The starting design is a 118-residue nanobody that sits with its CDR3 along an exposed strand of polyhydroxyalkanoic acid synthase from Planctomycetota, reaching across to a neighbouring helix. The target sequence may be a single domain of the enzyme. All structures and binding outcomes here are computed predictions, and none comes from an experiment.

Target: MPAFKTEVPHSLGKDAATQRLKDFLDRIAEHYKDQISHLEGDWDENVLTFSLTTYGFTITGKLTVEEDAARVEGQLPLAAVAFRGRIEQSIADELRQELERPA

Starting nanobody: QVQLVESGGGLVRPGGSLRLSCAASGSIIIFDTMGWYRQAPGKQRELVARITSGGSTEYADSVKGRFTISRDNAKNAVYLQMNSLKPEDTAVYYCNAKARSRRYLFYWGQGTQVTVSS

Computed backbone of the complex, before any changes:
């Protein structure tokens, strides 16, 4: 399975950044509502395991929130590999928006 | 895997009525929120109505007084009664279901066309 990954730095610390990202999937669902048919997620402390389906392709991944960065890694089907860069950039942009939002 | 299946769309004249139905197959989970959104050509998908598992409702201003949302938790289904339909109600109507308790779950149906035309 082709992989994707991205990392967004932050200065909030793990607990504050995790709290900010608790609604991350809700914001993804709202922002991309015309493109996503299924979205599932499961938080375990500072780690979000997620699955989303867009245009018939299912993408899976894990978001790990650390003291100074939020890291995403995951898998995409071979048919979606041409979109790897866009997927990475979209995830990074959404993470950055949440982490850089004024408190 | 959960699937949301819509039915009840169609062609109707202004002033007419339609009843949309949506059932969640493949799951025994009672969703926190179920609802209906719509999308007209060239426009973004917008909320029409939503209802919580406890029965609290929310409606878009453009449909208040004309549309009624209801749900049957035992059937895992949501319904939209649409009365006094107008040409402006023409859109694809999408069923939505969301759960947020332990796991985040978010699903769209494939949509059903509603066309209001004289």
């Amino acid at each position: 399975m082709p992989a994707f990954k991205t990392e967004v730095p932050h200065s909030l610390g793990k607990d504050a950044a995790t709290q900010r990202l608790k609604d991350f999937l809700d914001r993804i669902a709202e922002h991309y509502k015309d493109q996503i048919s299924h979205l599932e997620g499961d938080w375990d402390e500072n780690v979000l395991t997620f699955s989303l389906t867009t245009y018939g392709f299912t993408i899976t991944g894990k978001l790990t929130v650390e003291e100074d960065a939020a890291r995403v890694e995951g898998q995409l089907p071979l048919a979606a590999v041409a979109f790897r860069g866009r997927i990475e950039q979209s995830i990074a942009d959404e993470l950055r928006q949440e982490l850089e939002r004024p408190a | 895997q959960v699937q949301l299946v819509e039915s009840g769309g169609g062609l109707v004249r202004p002033g007419g009525s339609l009843r949309l139905s949506c059932a969640a197959s493949g799951s025994i989970i009672i969703f926190d929120t179920m609802g209906w959104y719509r999308q007209a050509p060239g426009k973004q998908r917008e909320l029409v109505a939503r209802i919580t598992s406890g029965g609290s409702t929310e409606y878009a201003d453009s449909v208040k007084g004309r549309f009624t949302i209801s749900r049957d938790n035992a059937k895992n289904a949501v319904y939209l009664q649409m009365n006094s339909l107008k040409p402006e109600d023409t859109a694809v109507y999408y069923c939505n279901a969301k759960a947020r308790s332990r796991r985040y779950l978010f699903y769209w149906g494939q949509g059903t066309q509603v066309t209001v035309s004289s």

Residues are numbered sequentially along each chain, without an antibody numbering scheme. The binder's Tyr104, Phe106 and Trp108 form backbone hydrogen bonds with the target's Gly41, Leu39 and Ser37, respectively. Tyr104 and Phe106 also lay their rings between that strand and the helix carrying Leu25, Asp26 and Ala29, while the binder's Leu105 and Tyr107 rest against the target's Glu40.

Around these, the binder's Lys98, Arg100, Arg103 and Arg45 form salt bridges with the target's Asp26, Asp23, Glu40 and Asp34, and the binder's Gln1 hydrogen-bonds to the target's His38. Each round mutates the parent sequence, meaning the best design so far, and is compared with it.

With K98E+R100K+R102T, predicted binding weakens. In the parent, the binder's Lys98 and Arg100 pair with the target's Asp26 and Asp23, while Arg102 only grazes Asp42. The variant has no reliable placement on the target. Putting a glutamate beside Asp26 plausibly turns attraction into repulsion, though the round cannot separate the three mutations. The parent stays.

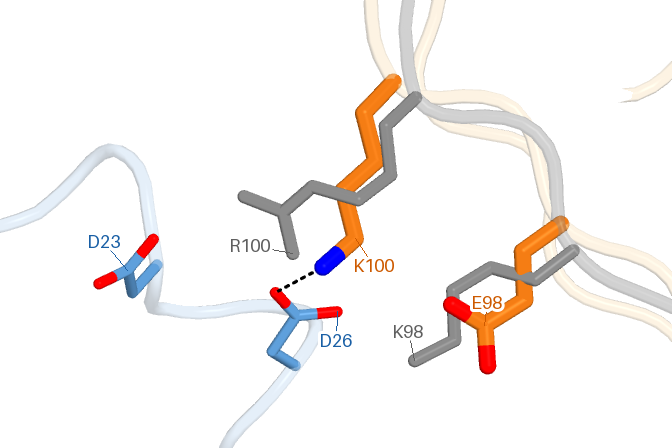
R100K and K98E near the target's Asp23 and Asp26, with old side chains in gray, new ones in orange and target residues in blue. In every panel, a dashed line is a polar contact in that particular model; only those that persist from model to model count as bonds in the text.

The predicted outcome of T57A+R103S+F106Y for engagement of the target is essentially no change. Binder position 57, in CDR2, has no stable contact either way. Ser103 trades the salt bridge with the target's Glu40 for a hydrogen bond to Asp42. Tyr106 keeps the contacts with Ala29 and Leu39 and adds Ile36, while the binder's Trp108 loses its hydrogen bond to the Lys33 backbone. Gains and losses may cancel, and the mutations are not kept.

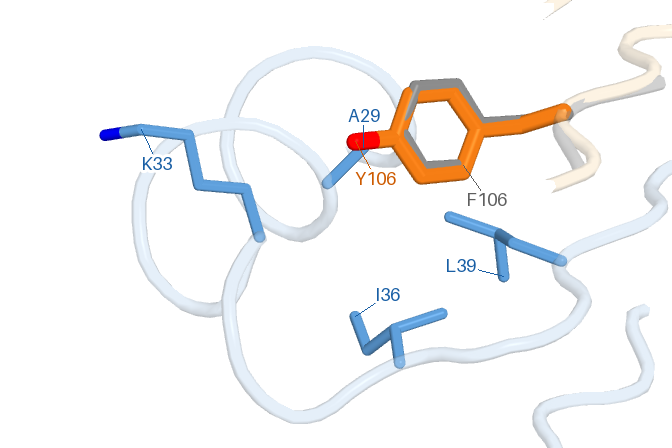
F106Y with the target's Ala29, Lys33, Ile36 and Leu39.

Predicted binding verdict, Y104R in the binder: much worse. The tyrosine lies against the target's Leu25, Asp26, Leu39 and Gly41 and hydrogen-bonds to Asp26. With arginine, no dependable complex emerges. Although arginine could in principle pair with Asp26, a flexible, charged chain probably suits the two leucines poorly. Tyr104 remains.

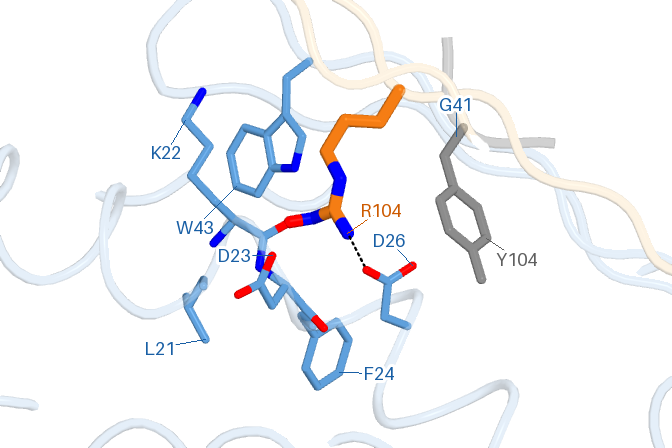
Y104R with target residues including Lys22, Asp23, Asp26, Gly41 and Trp43.

The thing to know about Y104T is that it greatly weakens the predicted interaction with the target. Threonine retains a hydroxyl but is probably too short to span the space from the target's Gly41 to Leu25 and Asp26 as the ring does. The binder's position becomes uncertain, and the mutation is dropped.

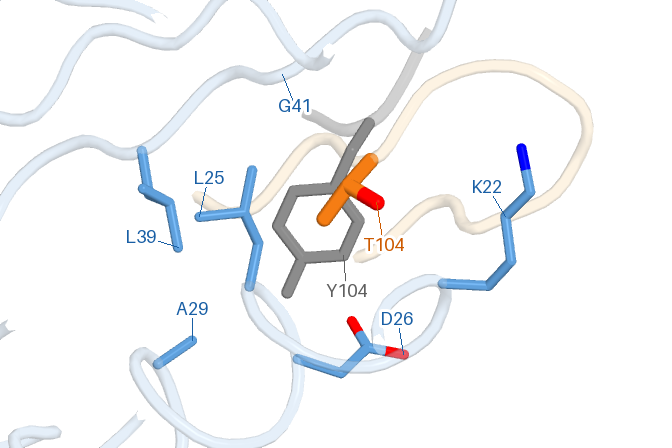
Y104T with the target's Lys22, Leu25, Asp26, Ala29, Leu39 and Gly41.

With R103Y+Y104G, modelled binding falls sharply, and no trustworthy arrangement is found. The pair removes both the binder's salt bridge to the target's Glu40 and the ring that covers Leu25 and Leu39. A tyrosine at 103 is unlikely to stand in for that ring, since neighbouring side chains in an extended chain point opposite ways. The earlier rounds make Y104G the likelier cause, and the parent is unchanged.

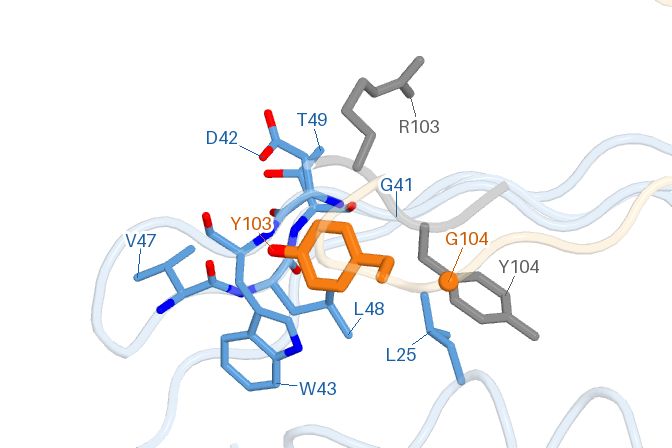
Y104G and R103Y laid onto the parent's pose, with target residues including Leu25, Gly41, Asp42 and Trp43.

The computed outcome of K98Y+Y104N is a large loss of engagement. Both binder positions contact the target's Asp26 in the parent, and the variant does not settle convincingly on the target. Tyr98 lacks the charge for a salt bridge, and Asn104 offers a small polar amide to a leucine surface. Either could contribute, and neither is retained.

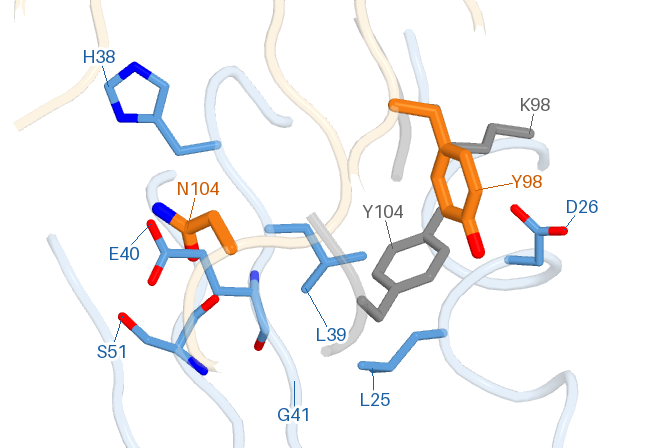
Y104N and K98Y laid onto the parent's pose, with target residues including Leu25, Asp26, Leu39 and Gly41.

Predicted binding verdict, K98R+R100N+Y104F in the binder: improved. Arg98 keeps the salt bridge with the target's Asp26 and also reaches Glu30, as its longer, broader charged end allows. Asn100 gives up the bridge to Asp23 and only brushes Asp26. Phe104 loses the hydroxyl's hydrogen bond to Asp26, but preserves the ring's packing and the backbone bond to Gly41, and adds Ala29.

No single mutation can take the credit, but in this combination both the hydroxyl and the Asp23 bridge are dispensable. The variant becomes the parent sequence.

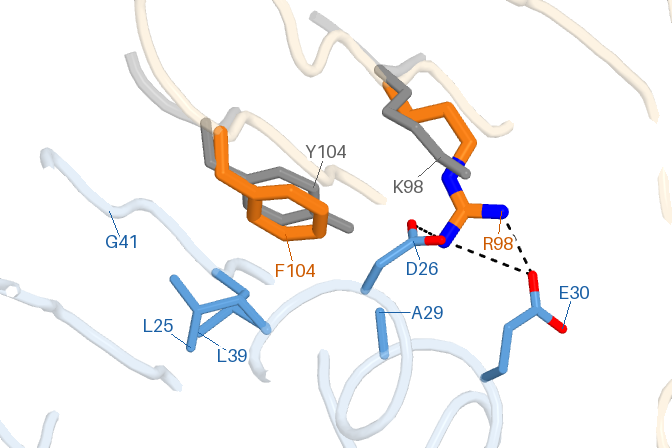
Y104F and K98R with the target's Leu25, Asp26, Ala29, Glu30, Leu39 and Gly41.

The thing to know about F104L is that it severely weakens the modelled interaction, leaving no credible bound structure. The binder's phenylalanine covers the target's Leu25, Asp26, Ala29, Leu39 and Gly41. Leucine is also hydrophobic but is smaller and not flat, which suggests that this site needs the ring's size and shape as well. Phe104 stays.

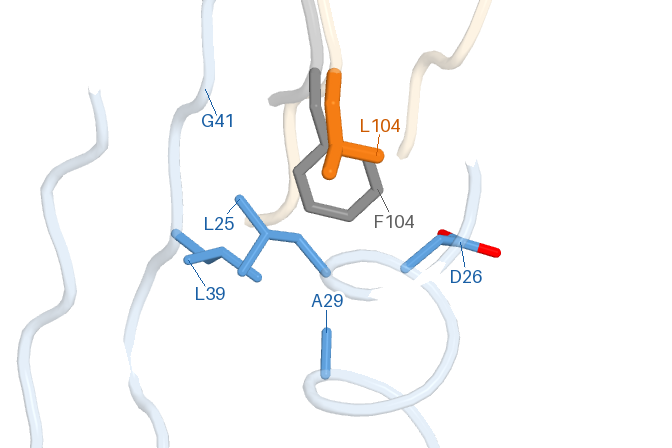
F104L with the target's Leu25, Asp26, Ala29, Leu39 and Gly41.

With R102F+R103P+Y107G, binding is predicted to weaken. The binder's Phe102 finds the target's Trp43, where arginine only skimmed Asp42. Pro103 rests on Asp42 but forfeits the Glu40 salt bridge, and proline also constrains the backbone just ahead of Phe104. Gly107 loses tyrosine's packing on His38 and Glu40 and its hydrogen bond to Glu40, leaving faint contact with Ser37 and His38. This round alone cannot assign the loss, and the set is discarded.

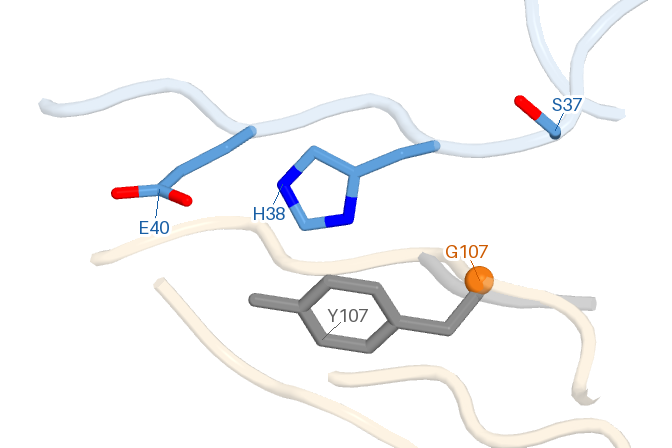
Y107G with the target's Ser37, His38 and Glu40.

The predicted outcome of L105I for engagement of the target is a loss. The binder's leucine leans on the target's Glu40, whereas isoleucine loses that contact and hardly reaches Leu39. New packing of the binder's Arg103 on Asp42 does not make up for it. Isoleucine branches closer to the backbone, which may keep it from lying along the glutamate. Leu105 is kept.

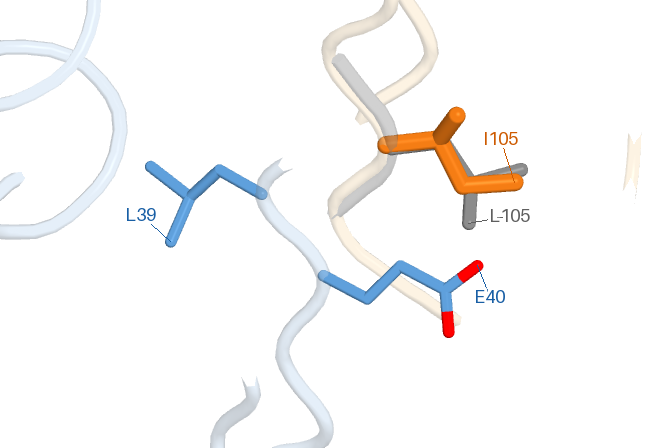
L105I with the target's Leu39 and Glu40.

Computed binding verdict, Y107G alone in the binder: improved. As before, the packing on the target's His38 and Glu40 and the hydrogen bond to Glu40 give way to slight contact with Ser37 and His38. These contacts do not explain the gain, though glycine may let the backbone settle more easily. The result points to R102F, R103P or their interplay with glycine as the source of the earlier loss. Gly107 joins the parent sequence.

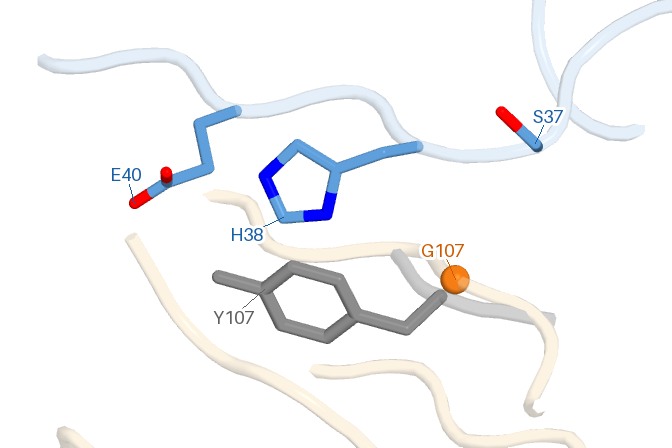
Y107G with the target's Ser37, His38 and Glu40.

The thing to know about F106Y on this parent is that it weakens the predicted interaction. The binder's Phe106 now lies against the target's Ala29, Lys33 and Ile36. Tyrosine keeps Ala29 and the backbone bond to Leu39 and packs against Leu39, but loses Lys33 and Ile36. Nearby, the binder's Asn100 gains a hydrogen bond to Asp26, and Phe104 exchanges Ala29 for Gly41.

The hydroxyl may shift the ring within a mostly nonpolar site. The same mutation was part of a neutral set earlier, so its cost may depend on context. It is not carried forward.

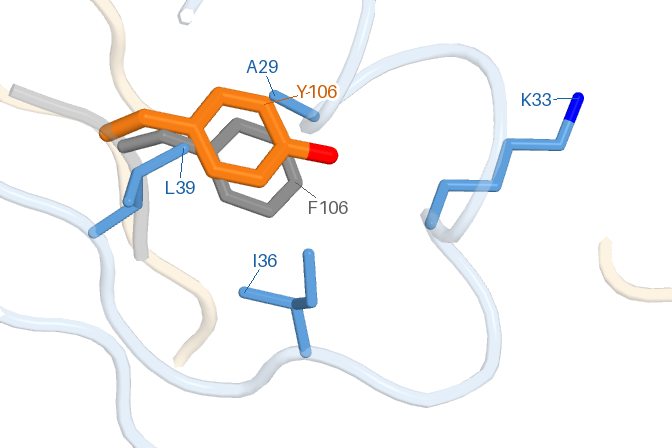
F106Y with the target's Ala29, Lys33, Ile36 and Leu39.

With R98T+F104D, predicted binding drops steeply, and the binder has no well-defined position. Thr98 cannot form arginine's salt bridge with the target's Asp26. Asp104 replaces the ring with a negative charge near Leu25, Leu39 and that same aspartate. Both look unfavorable, though their shares are unknown, and the parent stands.

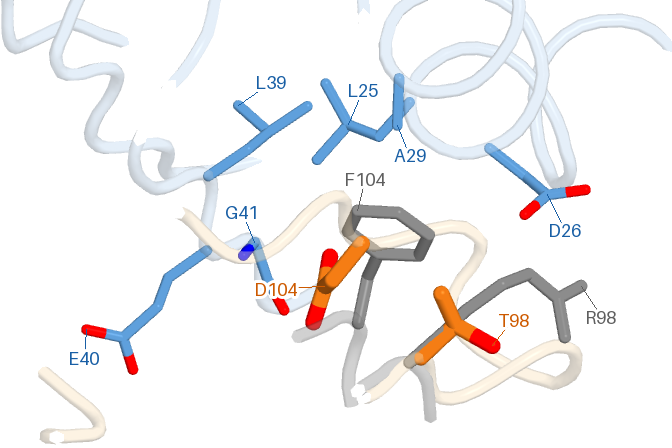
F104D and R98T laid onto the parent's pose, with target residues including Leu25, Asp26, Ala29 and Leu39.

The modelled outcome of F106H is a large loss of engagement, with no reliable complex. Histidine keeps a flat ring at this binder position, but a smaller and more polar one. It probably cannot replace phenylalanine against the target's Ala29, Ile36 and the hydrocarbon stem of Lys33. The mutation is set aside.

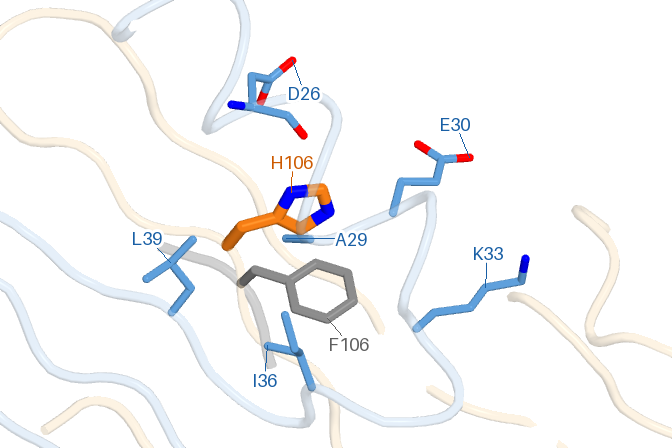
F106H with the target's Asp26, Ala29, Glu30, Lys33, Ile36 and Leu39.

Predicted binding verdict, F104L in the parent that carries Gly107: worse. This time a complex is resolved, with leucine touching the target's Leu25, Leu39 and Gly41 and keeping the backbone bond, but missing Asp26 and Ala29. Elsewhere, the binder's Tyr37 meets Lys33, Arg50 forms a salt bridge with Glu30, and Asn100 hydrogen-bonds to the Lys22 backbone. These additions apparently cannot offset the reduced cover of the helix, so Phe104 is retained.

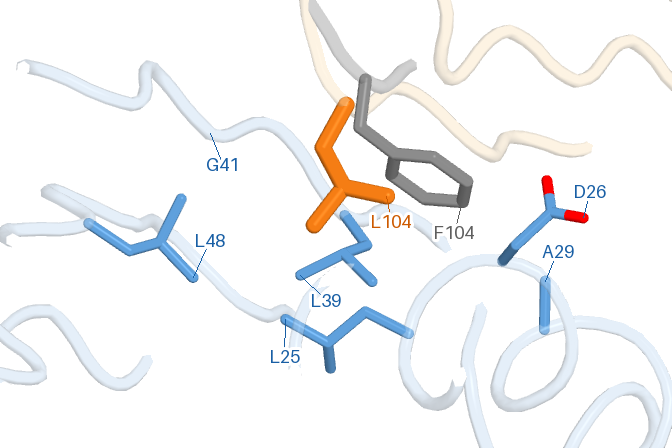
F104L with the target's Leu25, Asp26, Ala29, Leu39, Gly41 and Leu48.

The thing to know about R102S+F106W is that it strengthens the predicted interaction with the target. The binder's Ser102, like the arginine, only grazes the target's Asp42. Trp106 keeps Ala29, Lys33, Ile36 and the backbone bond to Leu39, and adds packing on Leu39, while Phe104 loses Ala29. The larger ring plausibly fills the space between helix and strand better, although its effect is not isolated from R102S. Both mutations are kept.

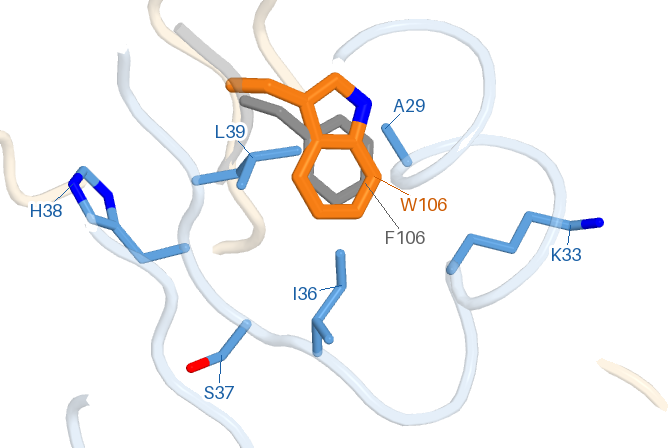
F106W with the target's Ala29, Lys33, Ile36, Ser37, His38 and Leu39.

This variant, K98R+R100N+R102S+Y104F+F106W+Y107G relative to the start, is the best design overall. Its predicted binding is far better than the starting design's, and its interface is modelled with confidence.

Final nanobody: QVQLVESGGGLVRPGGSLRLSCAASGSIIIFDTMGWYRQAPGKQRELVARITSGGSTEYADSVKGRFTISRDNAKNAVYLQMNSLKPEDTAVYYCNARANSSRFLWGWGQGTQVTVSS

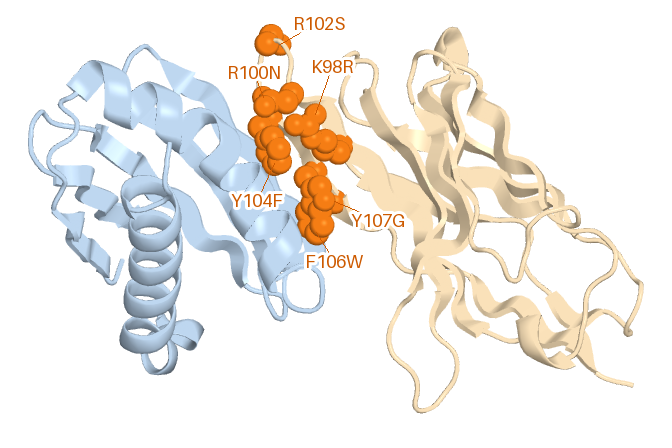
The whole final complex, with the target in pale blue, the binder in pale orange and the side chains that differ from the start as orange spheres.

On this target, the predictions favor a binder whose positions 104, 106 and 108 pair backbone to backbone with the target's Gly41, Leu39 and Ser37, with large aromatic side chains filling the space toward the helix. Position 104 needs a ring over the target's Leu25, Asp26 and Leu39, with phenylalanine in the best design and tyrosine also workable. Position 106 suits a large, mostly nonpolar ring, tryptophan or phenylalanine, against Ala29, Lys33 and Ile36.

Around that core, the favored designs keep a positive charge at binder position 98 for the target's Asp26, and Leu105 and Arg103 against Glu40, although the Arg103 bridge appears replaceable. Trp108 and Gln1 contact the target in both the starting and final designs but are never varied. Positions 100 and 102 tolerate small polar residues, and 107 does better as glycine than as tyrosine.

The predictions argue against small, charged or aliphatic residues at 104, histidine or, less firmly, tyrosine at 106, and isoleucine at 105. Removing the positive charge at 98 and placing proline at 103 are also suspect, though both appear only alongside other mutations.